Substitutions in a nanobody designed against a DUF370 protein

The target is a DUF370 domain-containing protein from Bacillaceae.

Target sequence: MYIHIGEDHMVRASEIIAIIDKDSAVVPETGKSINLSKGSFKSVVITEKNVYLSPLASSTLKKRSYKGKQDY

Starting nanobody, numbered sequentially along the chain: QLQLQESGPGLVKPSETLSLTCTVSGGSITSSYTLWGWIRQPPGKGLEWIGHINSKGKTDYNPSLENRVTISVDTSKNQFSLKLSSVTAADTAVYYCARVDLEYGGFDHRGQGTLVTVSS

Structure prediction before any mutation:
């Protein structure tokens, strides 16, 4: 199952390691993160390969990820 | 090089508290731009994020577990820990500790994992 994390970017739910509220992360401006927001980001999505800065709220992404892992 | 090692009891009785420690060697647990987290994999299922603690001491937990989870850091021992209270058989899983490097590239280290079985 794929989860939309911003700017038409999809990640496989099984690849997501952690979903982090913006206020829980100290993210440097010069790092290798992939910023999917046009302005400020709301969450950080951690996969094995990449760190994404997402415009979507962490609560939204956690619900999408949790629902995908439960398999309807 | 940086290494993470889980330790703790492999068998926990129902209703008790699961307690694990991750020992970090080859690097400092107080490093900036770093998250220290716990992940688990129940038998035959996918990975489940439990929670993490950042360099400022702020925790963030999986909403499905947040009422039962505490993650903490002991800087003097270069360790971070997981406590999961009121366990049931559903909490049987392989537990991993992990580091996320927010500066240079995401998930970069995970321990070997330790099986914790919840059983009478």
């Amino acid at each position: 199952m794929y989860i939309h994390i911003g700017e038409d970017h999809m990640v496989r739910a099984s690849e997501i390691i952690a979903i982090i509220d913006k206020d829980s992360a100290v993210v440097p401006e010069t790092g290798k993160s992939i910023n999917l927001s046009k302005g400020s980001f709301k969450s950080v999505v951690i996969t094995e390969k990449n760190v994404y800065l997402s415009p979507l709220a962490s609560s939204t992404l956690k619900k999408r990820s949790y629902k995908g892992k439960q398999d309807y | 090089q940086l290494q993470l090692q889980e330790s703790g009891p492999g068998l926990v009785k129902p209703s008790e508290t699961l307690s694990l420690t991750c020992t970090v060697s080859g690097g400092s647990i107080t490093s900036s731009y770093t998250l220290w987290g716990w992940i688990r994999q129940p038998p035959g299922k996918g990975l489940e994020w439990i929670g993490h603690i950042n360099s400022k001491g702020k925790t963030d937990y999986n909403p499905s577990l947040e009422n039962r989870v505490t993650i903490s850091v002991d800087t003097s021992k270069n360790q971070f820990s997981l406590k999961l209270s009121s366990v049931t058989a559903a909490d049987t899983a392989v537990y991993y500790c992990a580091r996320v490097d927010l500066e240079y590239g995401g998930f970069d280290h995970r321990g070997q994992g330790t099986l914790v079985t919840v059983s009478s």

All structures and outcomes here are computed predictions, and none has been tested by experiment.

1. What do T30S in CDR1 and G106M in CDR3 do to the starting design? They are predicted to improve binding. The starting nanobody cannot be placed reliably on the target, whereas this mutant can. Its Met106 only grazes target Val51 and its Ser30 makes no lasting contact, so direct contacts explain little. Replacing a flexible glycine may help CDR3 settle. This mutant becomes the working design.

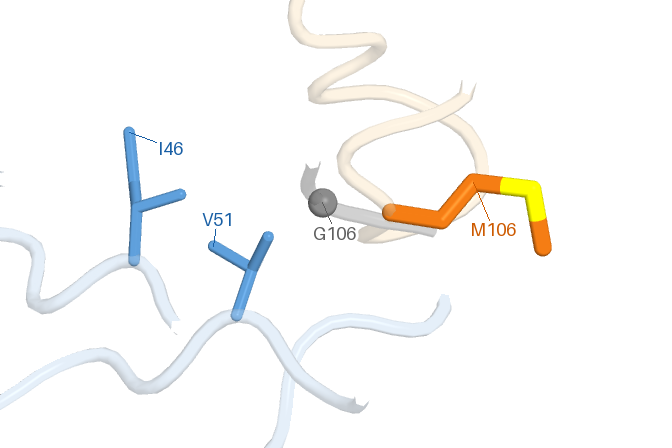
G106M is shown beside target Ile46 and Val51, with the old side chain in gray, the new one in orange and target residues in blue. Dashes in these pictures mark polar contacts in a single prediction; some don't hold up in repeat predictions, and the text doesn't count them.

2. How does the working design respond to Y104Q and G105W in CDR3? Predicted affinity is far lower. Beforehand, binder Tyr104 brushes target Lys32, and binder Gly105 forms a main-chain hydrogen bond with Val51 in a target strand. The mutant has no dependable binding position. A bulky tryptophan may disturb the loop where it meets that strand, though Y104Q could also contribute.

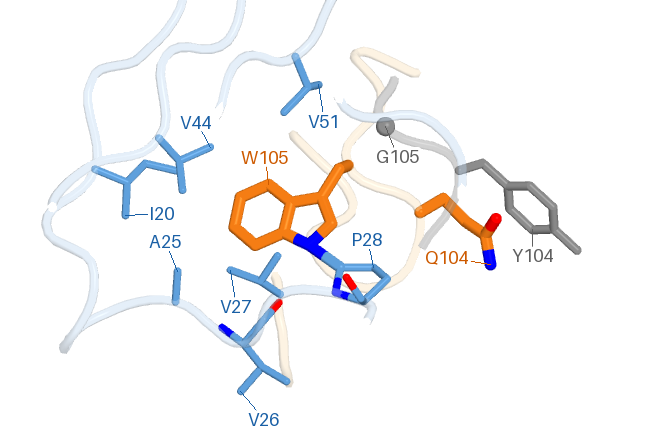
G105W and Y104Q are shown with target residues including Ile20, Val27, Pro28 and Val51.

3. What if G105W is paired with F107W? Computed binding goes down sharply, and the nanobody again cannot be docked with confidence. In the working design, Phe107 rests against target Ile17 and Glu48, while Gly105 bonds to the target backbone. Both failed mutants share Trp105, which makes it the leading suspect, although a larger ring at 107 may also fit poorly.

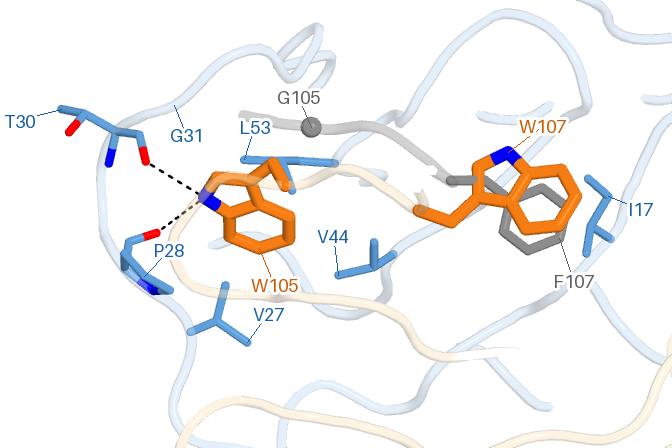
G105W and F107W appear with target residues including Ile17, Val27, Val44 and Leu53.

4. Do G57R and D60S in CDR2 make a difference? The pair is favored by the calculation and is carried forward. Binder Asp60 hydrogen-bonds to target Ser24 and the backbone of Asp21, and forms a salt bridge with target Lys62. Its replacement, Ser60, only skims Ser24, and position 57 has no stable contact before or after. Elsewhere, binder Arg110 gains a salt bridge to target Glu48, while binder Asn54 and Lys58 lose packing around target Ser24. These contacts do not readily explain the gain, but removing a negative charge near target Asp21 might help.

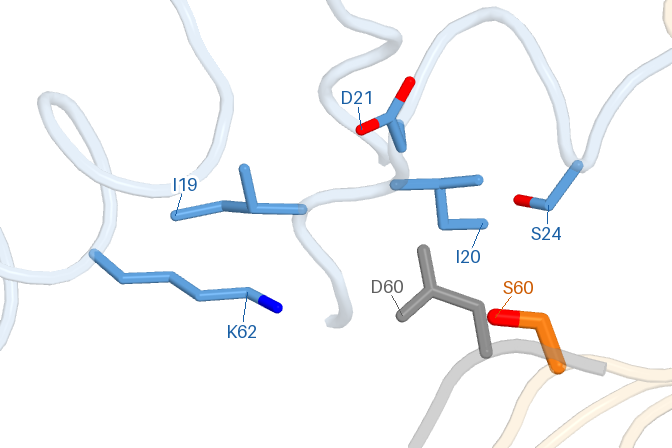
D60S is shown with target Ile19, Ile20, Asp21, Ser24 and Lys62.

5. What comes of T34N in CDR1 with Y104E in CDR3? Predicted affinity is about the same, and the working design stays as it is. Binder Glu104 turns tyrosine's faint contact with target Lys32 into a salt bridge, while neither residue at 34 engages the target. Binder Lys58 regains packing against target Asp23 and Ser24, but the binder's Gly105 backbone bond and Arg110 salt bridge disappear. The gains and losses may cancel.

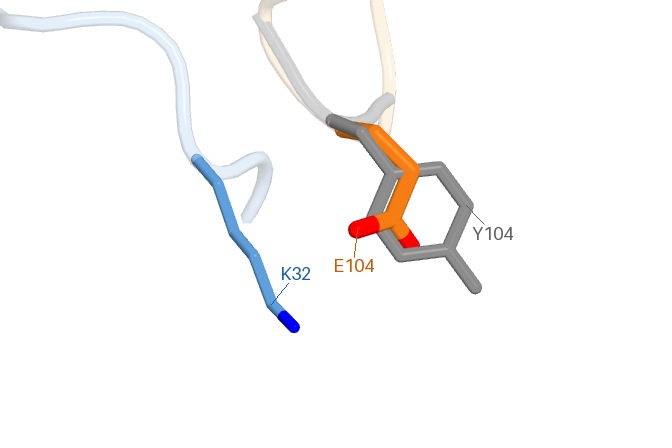
Y104E is shown with target Lys32.

6. How do Y33G in CDR1 and M106P in CDR3 fare? They are predicted to impair binding severely, leaving no reliable arrangement of the complex. In the working design, Tyr33 lies against Val26, Val27 and Pro28 in a target loop, and Met106 lightly touches target Val51. Glycine removes the ring covering that nonpolar patch, while proline restricts the backbone beside Gly105. Either could account for the loss.

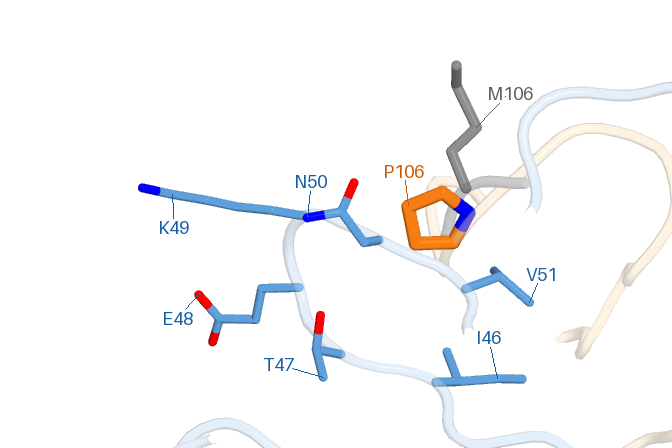
M106P appears with the target segment from Ile46 to Val51.

7. What happens with Y104F and G105R? This mutant is strongly disfavored by the calculation and has no well-defined place on the target. Phenylalanine merely removes a hydroxyl from a binder residue that hardly reaches target Lys32. Arginine adds a long, charged side chain where binder Gly105 meets the backbone of target Val51, so it seems the likelier cause.

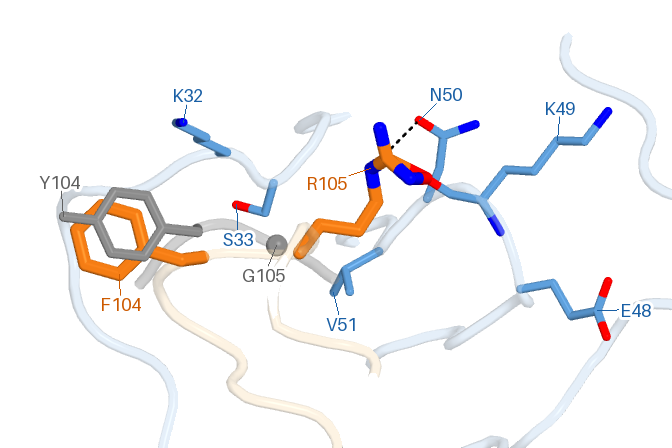
G105R and Y104F are shown with target Lys32, Ser33 and Glu48 through Val51.

8. What is the effect of H52L in CDR2 with M106L in CDR3? Computed binding goes down, so neither is kept. Binder His52 packs against target Ile20 and hydrogen-bonds to target Ser24, including its backbone. Leucine's side chain cannot make those bonds and only grazes target Ala18, Ile20 and Ile46. Binder Leu106 touches target Val51 as lightly as methionine does. Other contacts change too, with binder Phe107 leaving target Ile46, but the missing histidine bonds are a plausible cause.

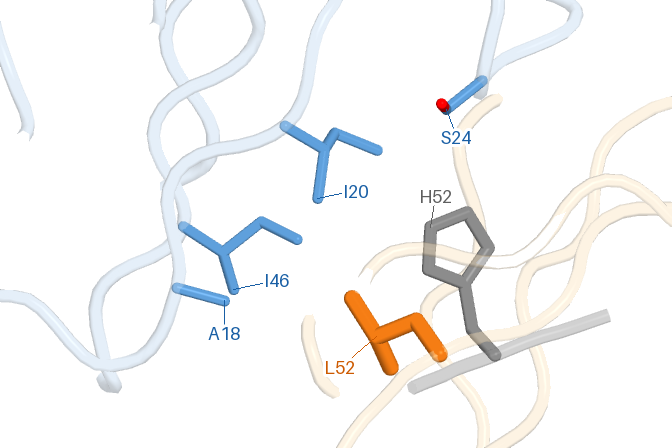
H52L is shown among target Ala18, Ile20, Ser24 and Ile46.

9. Where do N54Q and S55Y in CDR2 lead when combined with Y104E? They are predicted to boost binding, and all three enter the working design. Binder Asn54 hydrogen-bonds to the backbone of target Ser24, whereas the longer Gln54 bonds to the backbone of Val26 and packs against that residue. Binder Tyr55 loses serine's slight contact with Val26, and Glu104 forms its salt bridge with target Lys32. Binder Arg57 and Lys58 gain contacts nearby, though His52, Lys56 and Arg110 lose some. Since the earlier mutant containing Y104E shows no net gain, the rearranged CDR2 may matter more.

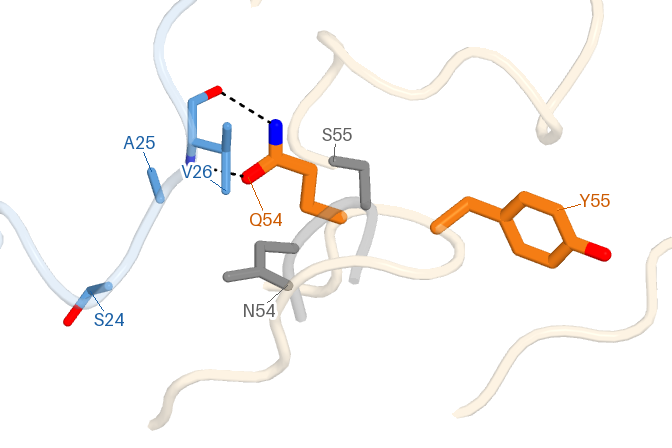
N54Q and S55Y appear with target Ser24, Ala25 and Val26.

10. Does anything change with I29V and T34N in CDR1? Predicted affinity is higher, and this mutant becomes the working design. Neither position holds a persistent contact with the target before or after, and binder Lys58 loses a hydrogen bond to the backbone of target Asp23. The contacts leave the gain unexplained, though an effect on the shape of CDR1 is possible.

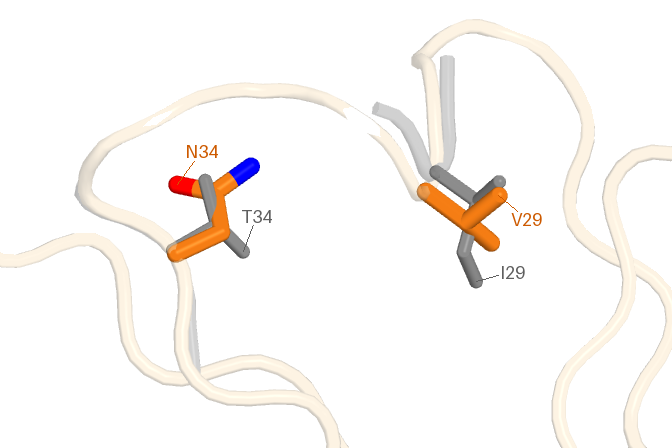
I29V and T34N are shown, with no target residue near enough to be drawn.

11. What about Y61V in CDR2 with G105P? The pair is predicted to diminish binding greatly, and no trustworthy complex emerges. In the working design, Gly105 now sits loosely against target Lys32, Ser33, Asn50 and Val51, while Tyr61 makes no sustained contact. Proline may forbid a backbone shape that glycine allows, and losing the tyrosine could unsettle the nanobody itself.

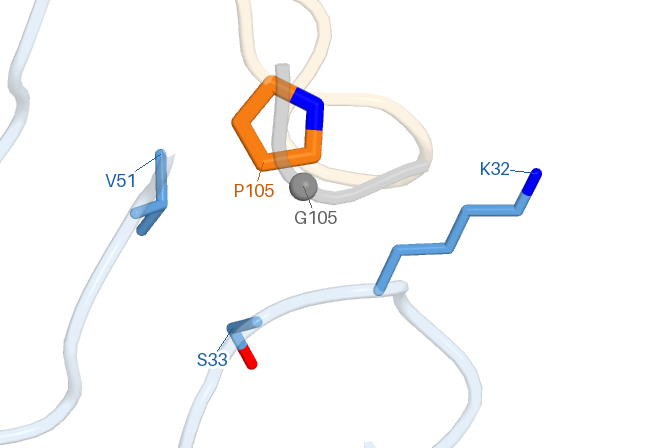
G105P is shown with target Lys32, Ser33 and Val51.

12. What follows when Q54N and S60D restore two starting residues? Computed binding goes down steeply, and the nanobody shifts on the target. Binder Gln54's hold on target Val26 gives way to a faint contact between Asn54 and target Ser24. Binder Ser60, which by now hydrogen-bonds to Ser24 and packs against it, becomes an aspartate that only brushes target Ile20, Asp21, Ser24 and Lys62. Binder His52 also loses its bond to the Ser24 backbone, suggesting that these CDR2 interactions support one another.

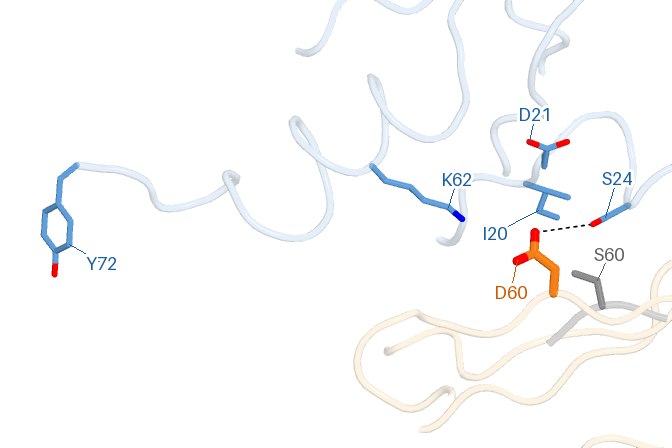
S60D appears with target Ile20, Asp21, Ser24, Lys62 and Tyr72.

13. How does CDR3 respond to L102F and F107M? Predicted affinity is much lower. Binder Leu102 nestles against target Val27 and Pro28, but Phe102 finds no steady partner. At binder position 107, methionine keeps the contact with target Ile46 but trades Ile17 for Ile20. The nanobody moves, and its Glu104 salt bridge breaks. Both substitutions remain hydrophobic, so side-chain shape probably matters at one or both sites.

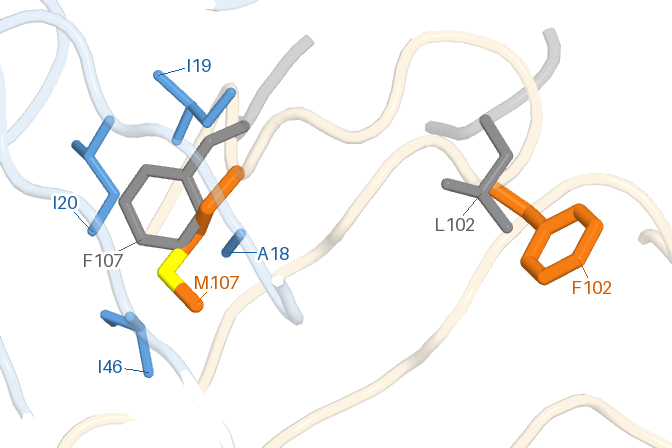
L102F and F107M are shown with target Ala18, Ile19, Ile20 and Ile46, with the old binder overlaid on the new pose.

14. What do K58R and E104S bring? Computed binding is essentially unchanged, and neither is adopted. Like lysine, binder Arg58 lies along target Ser24, Ala25 and Val26, and it adds a hydrogen bond to the backbone of target Asp23. Binder Ser104 gives up the salt bridge with target Lys32, while Phe107 gains packing with target Glu48 and a main-chain bond with Lys49. Either the new contacts compensate, or the salt bridge contributes little.

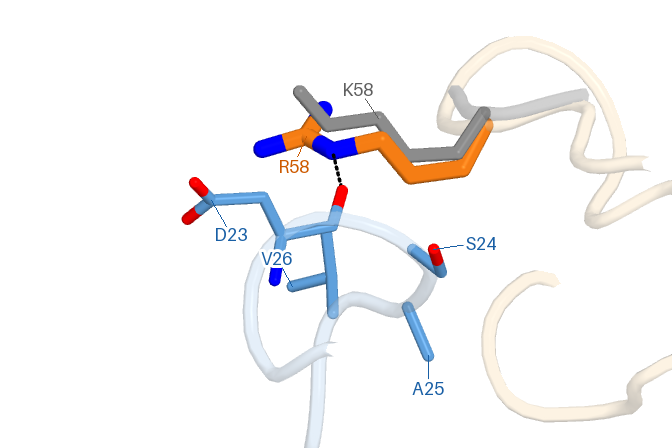
K58R is shown with target Asp23, Ser24, Ala25 and Val26.

15. How does a mutant carrying S60N, G105Y and M106V compare? It is heavily disfavored by the calculation. Binder Asn60 keeps serine's interactions with target Ser24, and Val106 still just reaches target Val51. Binder Tyr105 replaces glycine's light contacts with packing against target Val27, Gly31, Lys32, Ser33, Val51 and Leu53, plus a hydrogen bond to the Pro28 backbone. However, binder His52 loses its packing against Ser24, as does Leu102 against Pro28. Making room for tyrosine may cost more than its contacts repay.

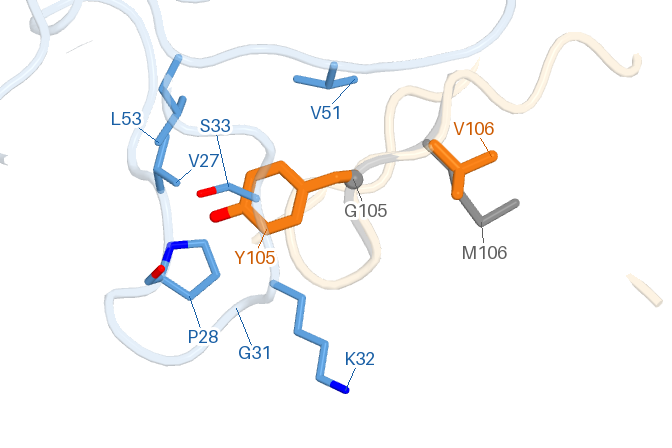
G105Y and M106V appear with target residues including Val27, Pro28, Lys32 and Val51.

16. What results from L35F in CDR1 with K58N in CDR2? They are predicted to impair binding drastically, and the nanobody's placement becomes uncertain. In the working design, Leu35 sits against target Ala25, and Lys58 stretches along target Ser24 through Val26. Phenylalanine may be too bulky for the first site, or asparagine too short for the second.

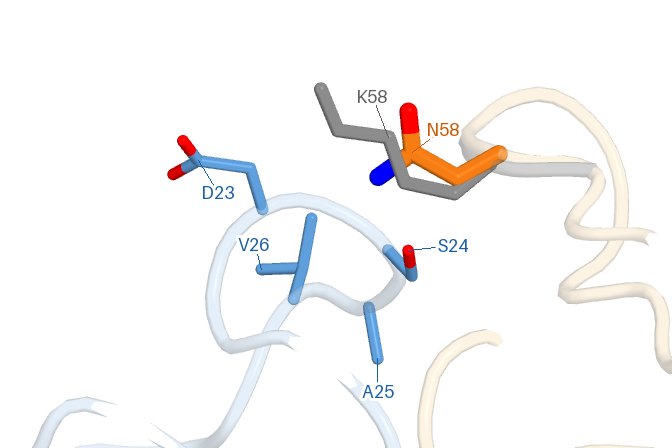
K58N is shown with target Asp23 through Val26, with the mutant overlaid on the earlier design's pose.

The best design overall is mutant 10, which carries I29V, T30S, T34N, N54Q, S55Y, G57R, D60S, Y104E and G106M. Its predicted binding is far better than that of the starting nanobody, and its interface is modelled with moderate confidence.

Final sequence: QLQLQESGPGLVKPSETLSLTCTVSGGSVSSSYNLWGWIRQPPGKGLEWIGHIQYKRKTSYNPSLENRVTISVDTSKNQFSLKLSSVTAADTAVYYCARVDLEEGMFDHRGQGTLVTVSS

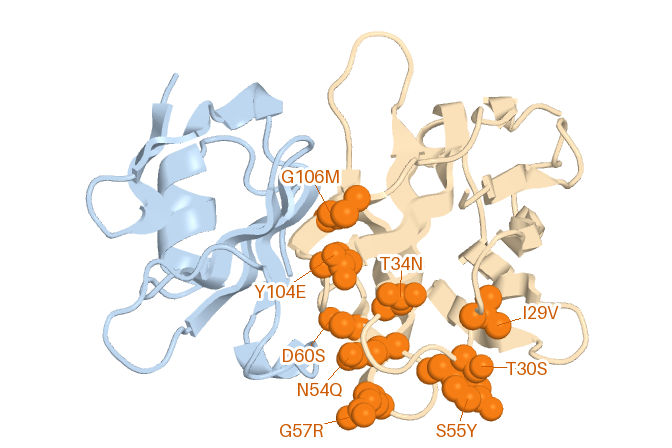
The final complex is shown with the target in pale blue, the binder in pale orange and side chains that differ from the start as orange spheres.

What does this target want from a binder? Every mutant combines substitutions, so preferences at single positions are inferences. The predictions favor well-fitted nonpolar side chains on two patches. On the target loop from Ala25 to Pro28, the binder places an aromatic Tyr33 and aliphatic Leu35 and Leu102. On the target strands bearing Ile17, Ala18 and Ile46, it places Trp49, Val100 and Phe107.

Around target Ser24 and Val26, the predictions favor hydrogen bonds from binder His52, Gln54 and a small, neutral Ser60, with the long side chains of Arg57 and Lys58 packed alongside. Binder Glu103 pairs its backbone with that of target Lys32, and Glu104 adds a salt bridge that appears dispensable.

The calculations argue most consistently for keeping binder Gly105, since every mutant that replaces it is strongly disfavored, even one with extensive new contacts. More tentatively, they argue against removing the rings at binder positions 33, 52 and 107, enlarging the leucines at 35 and 102, shortening residues 54 and 58, or returning aspartate to 60.